# Fitting an antibody to a DUF1830 domain, side chain by side chain

Strands and loops pose a mixed chemical problem for an antibody. At this site on a DUF1830 domain-containing protein from Hyellaceae, hydrophobic side chains lay among polar groups, and covering the former without stranding the latter takes both the right shape and the right chemistry.

Target sequence: MSAAPPIPQATSAILCHYDNSTPTKQLVRLVNSDRSSWEKTLFPEQKISFPEIPEGRLEIYLERKGKRVLEKVVYCYALKASN

Starting antibody Fv: VH: DVQLQESGPSLVKPSQTLSLTCSVTGDSISNFNGSWIRKFPGNRLEYMGFVAYSGYTNYNPSLKSRISITRDTSKNQYYLDLNSVTTEDTATYYCANLEFDYWGQGTLVTVSA VL: DIVLTQSPATLSVTPGNSVSLSCRASQSVRKNLHWYQQKSHESPRLLIKYASQSVSGIPSRFSGSGSGTDFTLSINSVETEDFGMYFCQQFTELPLTFGGGTKLEIK

The predicted pose of the binder on its target:
């Protein structure tokens, strides 16, 4: 028999908070297990709050020369109680 | 306009499972984060838990393994199951979205022998 | 758990006067504090979000202030329809928690 897939651990969602504190707009993309859940444009000083598992991550993109460029990745466990 | 409505029994005996339904109209819950809150006699409000649009859940640790929140997007409904109830679970039960800007009207559930 | 302490428990006021309601958190909630009104036989209604942001459909006489641990809901020129319970609620971390409430009643 091939290896069985890992038994998923019981995982609870946490409440995440993110704030675009930069002077430029950002495209933020929420990713879990290499699948995107949603994308949202955040203008300067805009905040979002969202439920996600700690292993999720927020990808932060900037626009450069008409292309979106990945600037950084923040894991959702680091967004608990931020902002 | 989005509306939420709780339904279920108004009387439950101790040790039984309390099961409630939240019916949502005016929008699809597939993009919603649904939550349950209860208000005890004496006006104390308690967050019980939520189910996110993704299906992941969070439960108040005060309820530990007694609580289950589920949904059926095809019926546009959320469900609350609370196991092993005692008289201390007597409360008005509300469904709401996670941000608590949409609330159902509430349903009183009495736990009595 | 973050404990929210509201004071006073009861506030008697003559319509036309202004009042302030207090909410104090046991640890910083930054600006992630919301205010709700609940009248008899009704569900809670969101009044102020994120400490000071207005909510569509809420009269402008309601305003909020504060950050960190100390928060105030102000009602300028109280109207008869404003009597009821007022709750603060923190949205910083789970489990979400509510204050014990302030009853606003006619003097």

HC and LC mark the antibody's heavy and light chains, each numbered sequentially, and residues without either label belong to the target. All structures and binding changes here were computed, and none was measured.

In the starting model, the HC surrounded Pro51 and reached Ala13, Trp38 and Ile53, while the LC's CDR-L3 loop met Ile14, Leu15, His17 and Ala81. This design served as the first lead.

## HC alanine 52 to aspartate, HC asparagine 58 to histidine

Predicted affinity fell steeply with these two CDR-H2 swaps. HC Ala52 had rested against Pro51 and HC Asn58 had hydrogen-bonded to the Ala13 backbone, but the mutant could not be placed reliably. A charge beside proline or a ring in place of the amide could have been responsible.

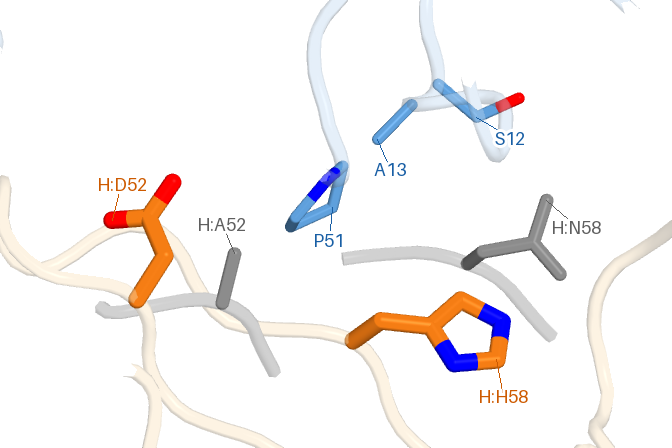
HC Asp52 and HC His58 near Ser12, Ala13 and Pro51, with old side chains gray, new ones orange and target residues blue. These views use one predicted model apiece and draw its polar contacts as dashes; the text counts only contacts that most of the models share.

## HC threonine 57 to histidine

Histidine here left predicted affinity essentially unchanged. Both residues formed a backbone-to-backbone hydrogen bond with Ala13, which needs no particular side chain. The lead kept threonine.

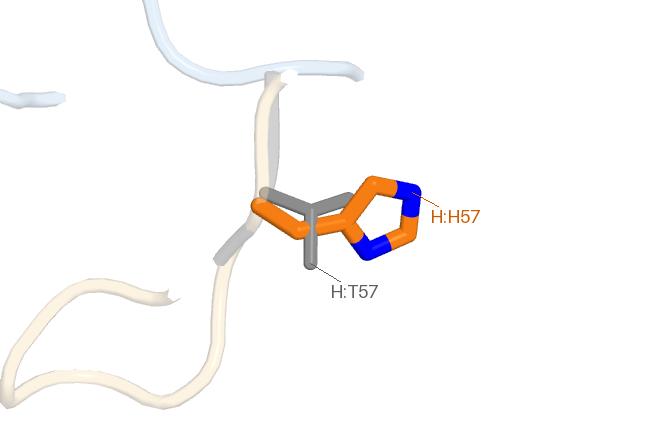
HC threonine 57 to histidine, with no target residue near enough to draw.

## LC glutamate 93 to tyrosine, LC leucine 94 to isoleucine

This CDR-L3 pair sent predicted affinity sharply down. LC Glu93 had only grazed Ala81, whereas LC Leu94 had nestled against Ile14 and Leu15. Isoleucine branches closer to the backbone and may have fitted poorly, but no trustworthy pose emerged and the tyrosine could also have mattered.

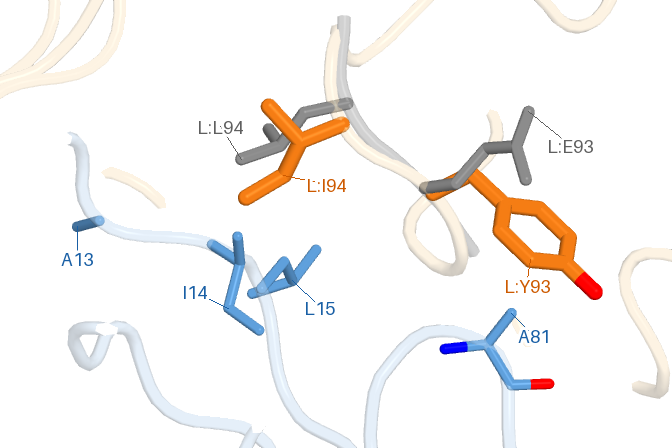
LC Tyr93 and LC Ile94 overlaid on the lead's pose, by Ala13, Ile14, Leu15 and Ala81.

## HC asparagine 58 to lysine

Lysine alone caused a large fall in predicted affinity. The model found no convincing arrangement, perhaps because a long, charged chain could not reproduce asparagine's short-range bond to the Ala13 backbone.

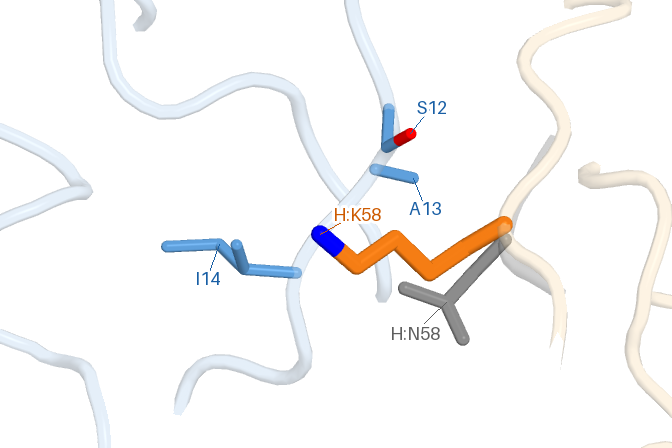
HC Lys58 overlaid on the lead's pose, by Ser12, Ala13 and Ile14.

## LC leucine 94 to glutamate

Predicted affinity plunged with glutamate, and the binding mode became uncertain. Leucine had covered Ile14 and Leu15, where a carboxylate would probably give up water without gaining a polar partner.

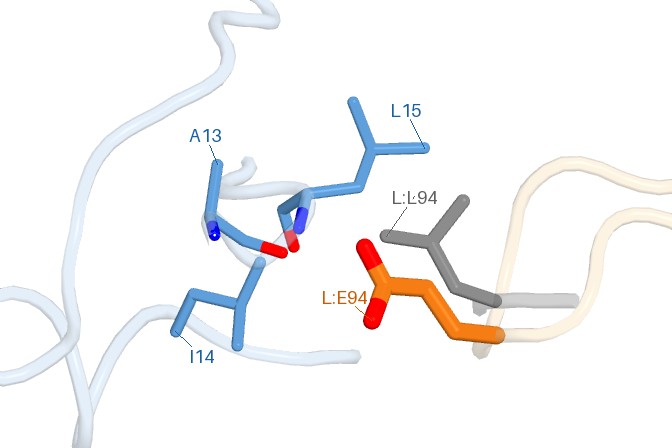
LC Glu94 overlaid on the lead's pose, by Ala13, Ile14 and Leu15.

## LC tyrosine 50 to isoleucine, LC leucine 94 to isoleucine

The two isoleucines lowered predicted affinity greatly, leaving no dependable pose. LC Tyr50, in CDR-L2, had merely brushed Ser49. Suspicion therefore fell again on disturbed packing against Ile14 and Leu15, although LC Ile94 was never tested alone.

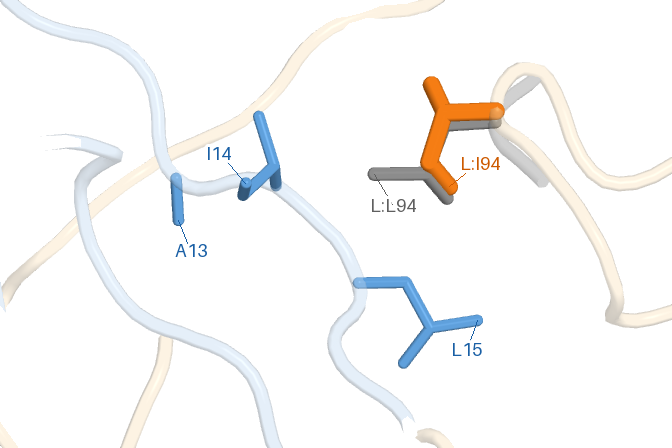
LC Ile94 overlaid on the lead's pose, by Ala13, Ile14 and Leu15.

## HC tyrosine 53 to arginine, LC threonine 92 to isoleucine

Predicted affinity rose, and this mutant became the current lead with both swaps. HC Tyr53 had contacted Ser37 and Trp38 and hydrogen-bonded to the latter; arginine kept only the packing against Trp38. LC Ile92 preserved threonine's backbone bond to His17 and its contact with Ala81. His17 also gained a hydrogen bond from LC Asn32 while losing one from the LC Phe91 backbone.

Arginine pairs well with aromatic rings, and isoleucine offers alanine a more hydrophobic neighbor, so either swap might have helped.

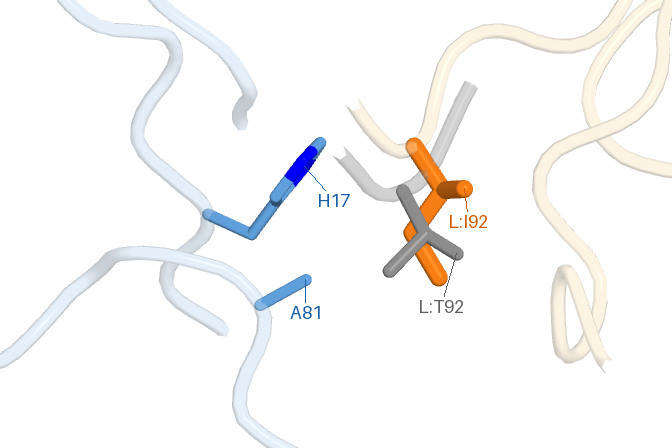
LC threonine 92 to isoleucine, beside His17 and Ala81.

## HC threonine 57 to histidine, revisited

In the new background, histidine again made no real difference to predicted affinity. The main-chain bond to Ala13 persisted, and threonine stayed.

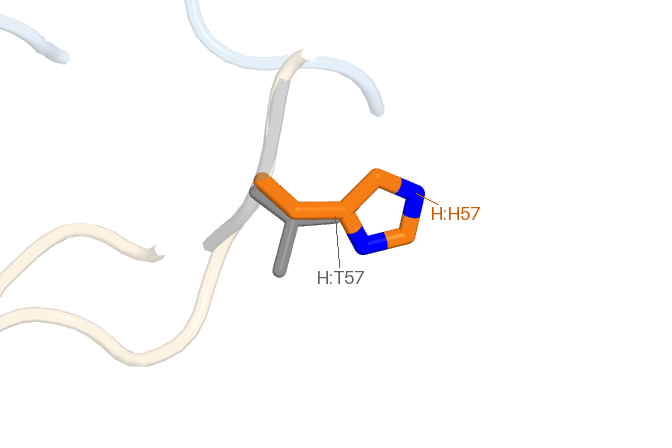
HC His57 replacing threonine, with no target residue in drawing range.

## HC asparagine 33 to leucine

This CDR-H1 swap brought a steep fall in predicted affinity. HC Asn33 had lain against Pro51, seemingly a good partner for leucine, yet the mutant had no reliable pose. The contacts did not explain why, though extra bulk was one possibility.

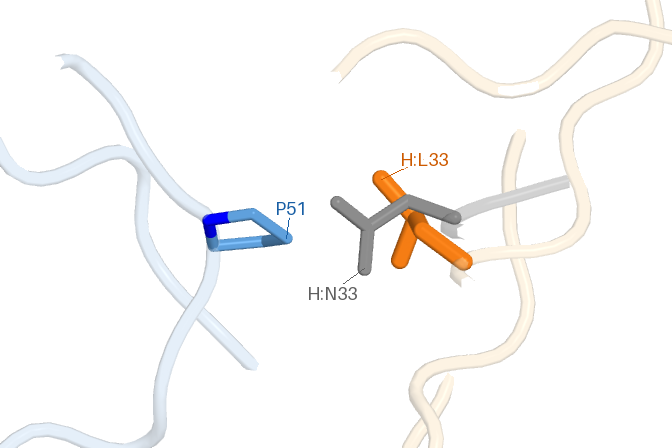
HC asparagine 33 to leucine, next to Pro51.

## HC serine 54 to glycine, HC tyrosine 56 to leucine

Together these swaps made predicted affinity fall. HC Ser54 had skimmed Asn32 and Glu52, while glycine skimmed Ser36. HC Tyr56 had leaned on Thr11 and Ile53, while leucine met Ala13, Glu52 and Ile53.

The pose shifted, bringing LC Tyr50 against Lys47 but separating HC Ala52 from Pro51 and breaking the bonds from HC Thr57 and HC Asn58 to Ala13. Those losses plausibly outweighed the new packing, whichever swap caused them.

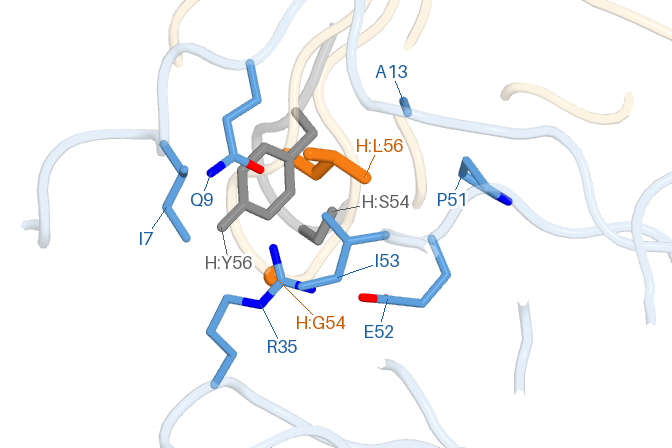
HC Gly54 and HC Leu56 among target residues including Ala13, Arg35, Pro51, Glu52 and Ile53.

## HC arginine 53 to lysine

Predicted affinity fell with lysine. It carried the same charge but made only glancing contact with Trp38, suggesting that arginine's broad, flat guanidinium group suited the ring better. Arginine remained.

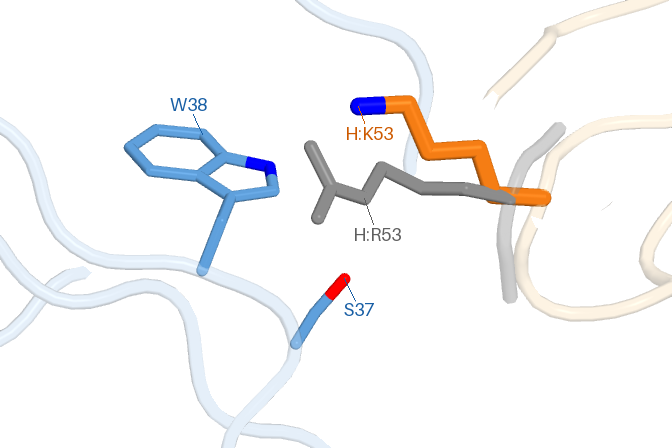
HC arginine 53 to lysine, beside Ser37 and Trp38.

## HC tyrosine 56 to methionine

Methionine drove predicted affinity far down. It kept tyrosine's contact with Ile53 but traded Thr11 for Ser12 and Ala13, and HC Ser54 picked up Arg35. As in the mutant carrying HC Leu56, both hydrogen bonds to Ala13 vanished. The aromatic ring may have held CDR-H2 in register.

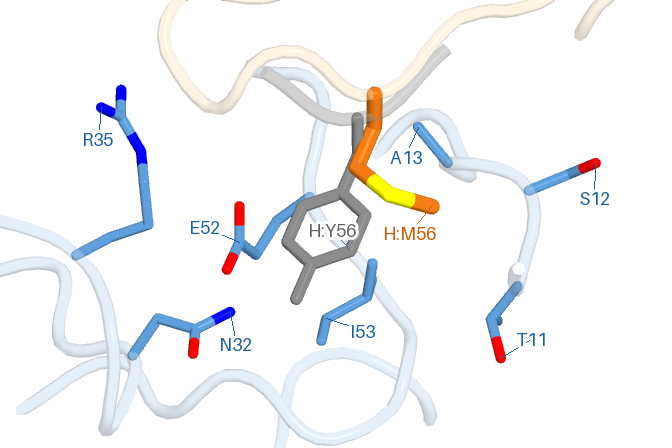
HC tyrosine 56 to methionine, with target residues including Thr11, Ser12, Ala13, Arg35 and Ile53.

## HC threonine 57 to tyrosine, LC glutamate 93 to tryptophan

A large fall in predicted affinity followed this pair. HC Thr57 had bonded to Ala13 through its backbone, and LC Glu93 had lightly touched Leu15. The bulkier mutant could not be positioned with confidence. Crowding was plausible, but it could not be assigned to either ring.

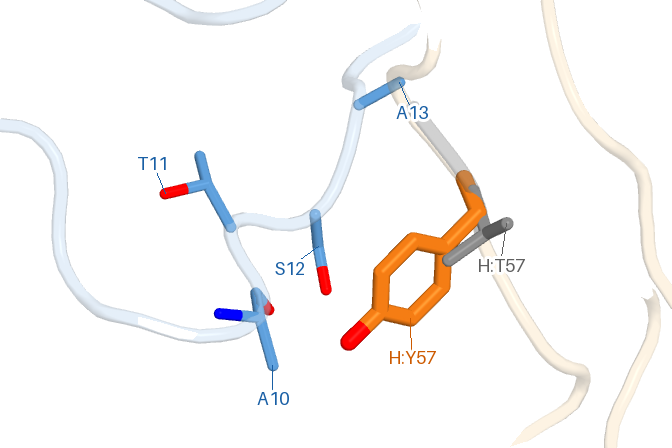
HC Tyr57 overlaid on the lead's pose, by Ala10, Thr11, Ser12 and Ala13.

## HC phenylalanine 50 to valine

Predicted affinity rose sharply with valine, and the mutant became the current lead. Phenylalanine had touched both Ala13 and Pro51, whereas valine touched only Pro51. HC Asn58 now packed against Ala13, and HC Ser54 hydrogen-bonded to Glu52. The smaller side chain may have let CDR-H2 settle more snugly, offsetting the loss of hydrogen bonds from LC Asn32 to His17 and from LC Tyr50 to Ser49.

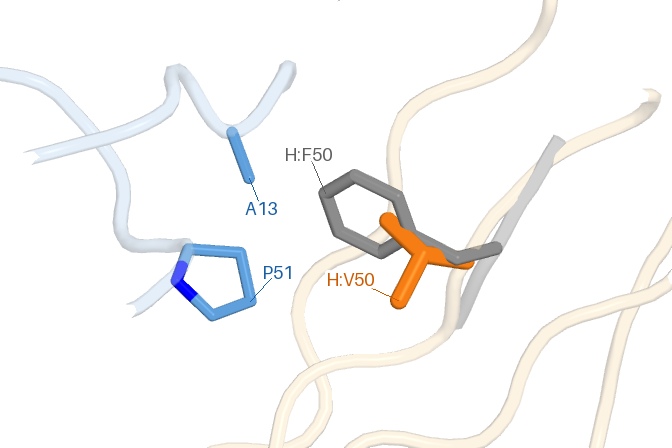
HC phenylalanine 50 to valine, beside Ala13 and Pro51.

## HC valine 51 to phenylalanine

Predicted affinity held steady with phenylalanine here. Neither side chain made lasting contact with the target, so the lead retained valine.

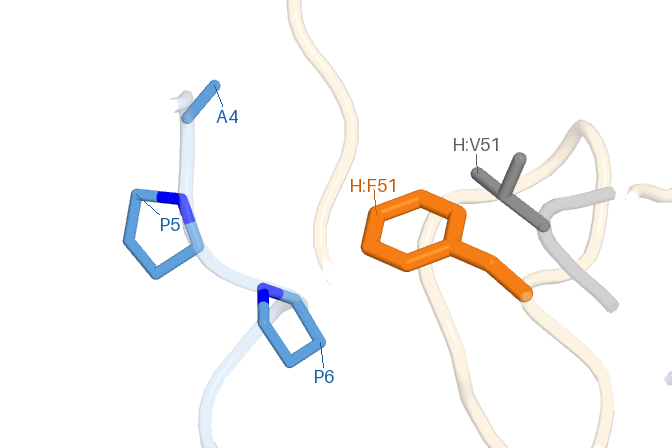
HC valine 51 to phenylalanine, with Ala4, Pro5 and Pro6.

## HC asparagine 58 to serine

Serine left predicted affinity about level and was not adopted. Like asparagine, it touched Ala13 and hydrogen-bonded to its backbone. Set beside the earlier lysine mutant, this suggested a preference for compact, neutral hydrogen-bonding groups.

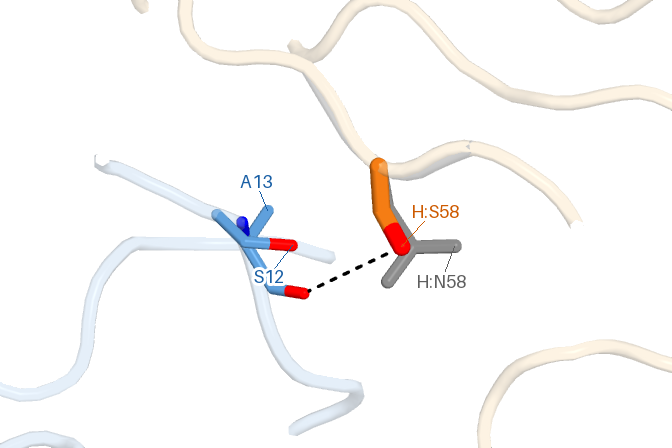
HC asparagine 58 to serine, near Ser12 and Ala13.

## What this target asked of a binder

The best design carried HC phenylalanine 50 to valine, HC tyrosine 53 to arginine and LC threonine 92 to isoleucine. Its interface was modelled with confidence, and its predicted affinity stood far above the start.

Final antibody Fv: VH: DVQLQESGPSLVKPSQTLSLTCSVTGDSISNFNGSWIRKFPGNRLEYMGVVARSGYTNYNPSLKSRISITRDTSKNQYYLDLNSVTTEDTATYYCANLEFDYWGQGTLVTVSA VL: DIVLTQSPATLSVTPGNSVSLSCRASQSVRKNLHWYQQKSHESPRLLIKYASQSVSGIPSRFSGSGSGTDFTLSINSVETEDFGMYFCQQFIELPLTFGGGTKLEIK

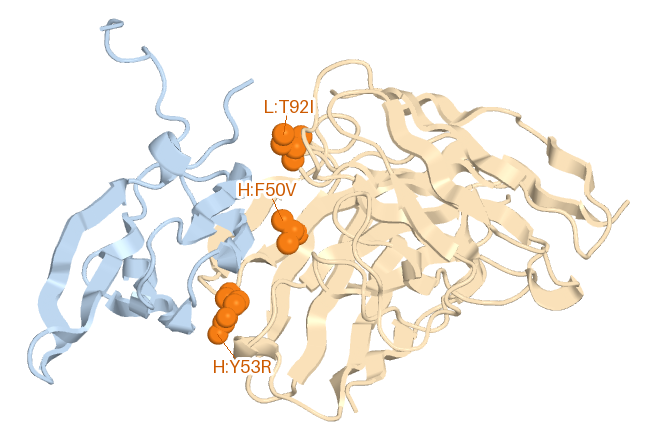
The final complex, with the target pale blue, the antibody pale orange and changed side chains as orange spheres.

Around Pro51, the predictions favored a modestly sized valine at HC 50, alongside HC Asn33, HC Ala52 and HC Leu98. They preferred arginine to lysine at HC 53 against Trp38, and tyrosine at HC 56 against Ile53. Ala13 was best held by the HC 57 backbone and a small polar residue, asparagine or serine, at HC 58.

On the LC, they favored keeping Leu94 against Ile14 and Leu15, with Phe91 nearby and Ile92 spanning His17 and Ala81. They argued against charge at LC 94, lysine at HC 58, leucine at HC 33 and loss of the HC 56 ring. Large aromatics at LC 93, tried only in pairs, also warranted caution. Above all, the predictions disfavored gaining side-chain contacts at the cost of the hydrogen bonds to the Ala13 backbone.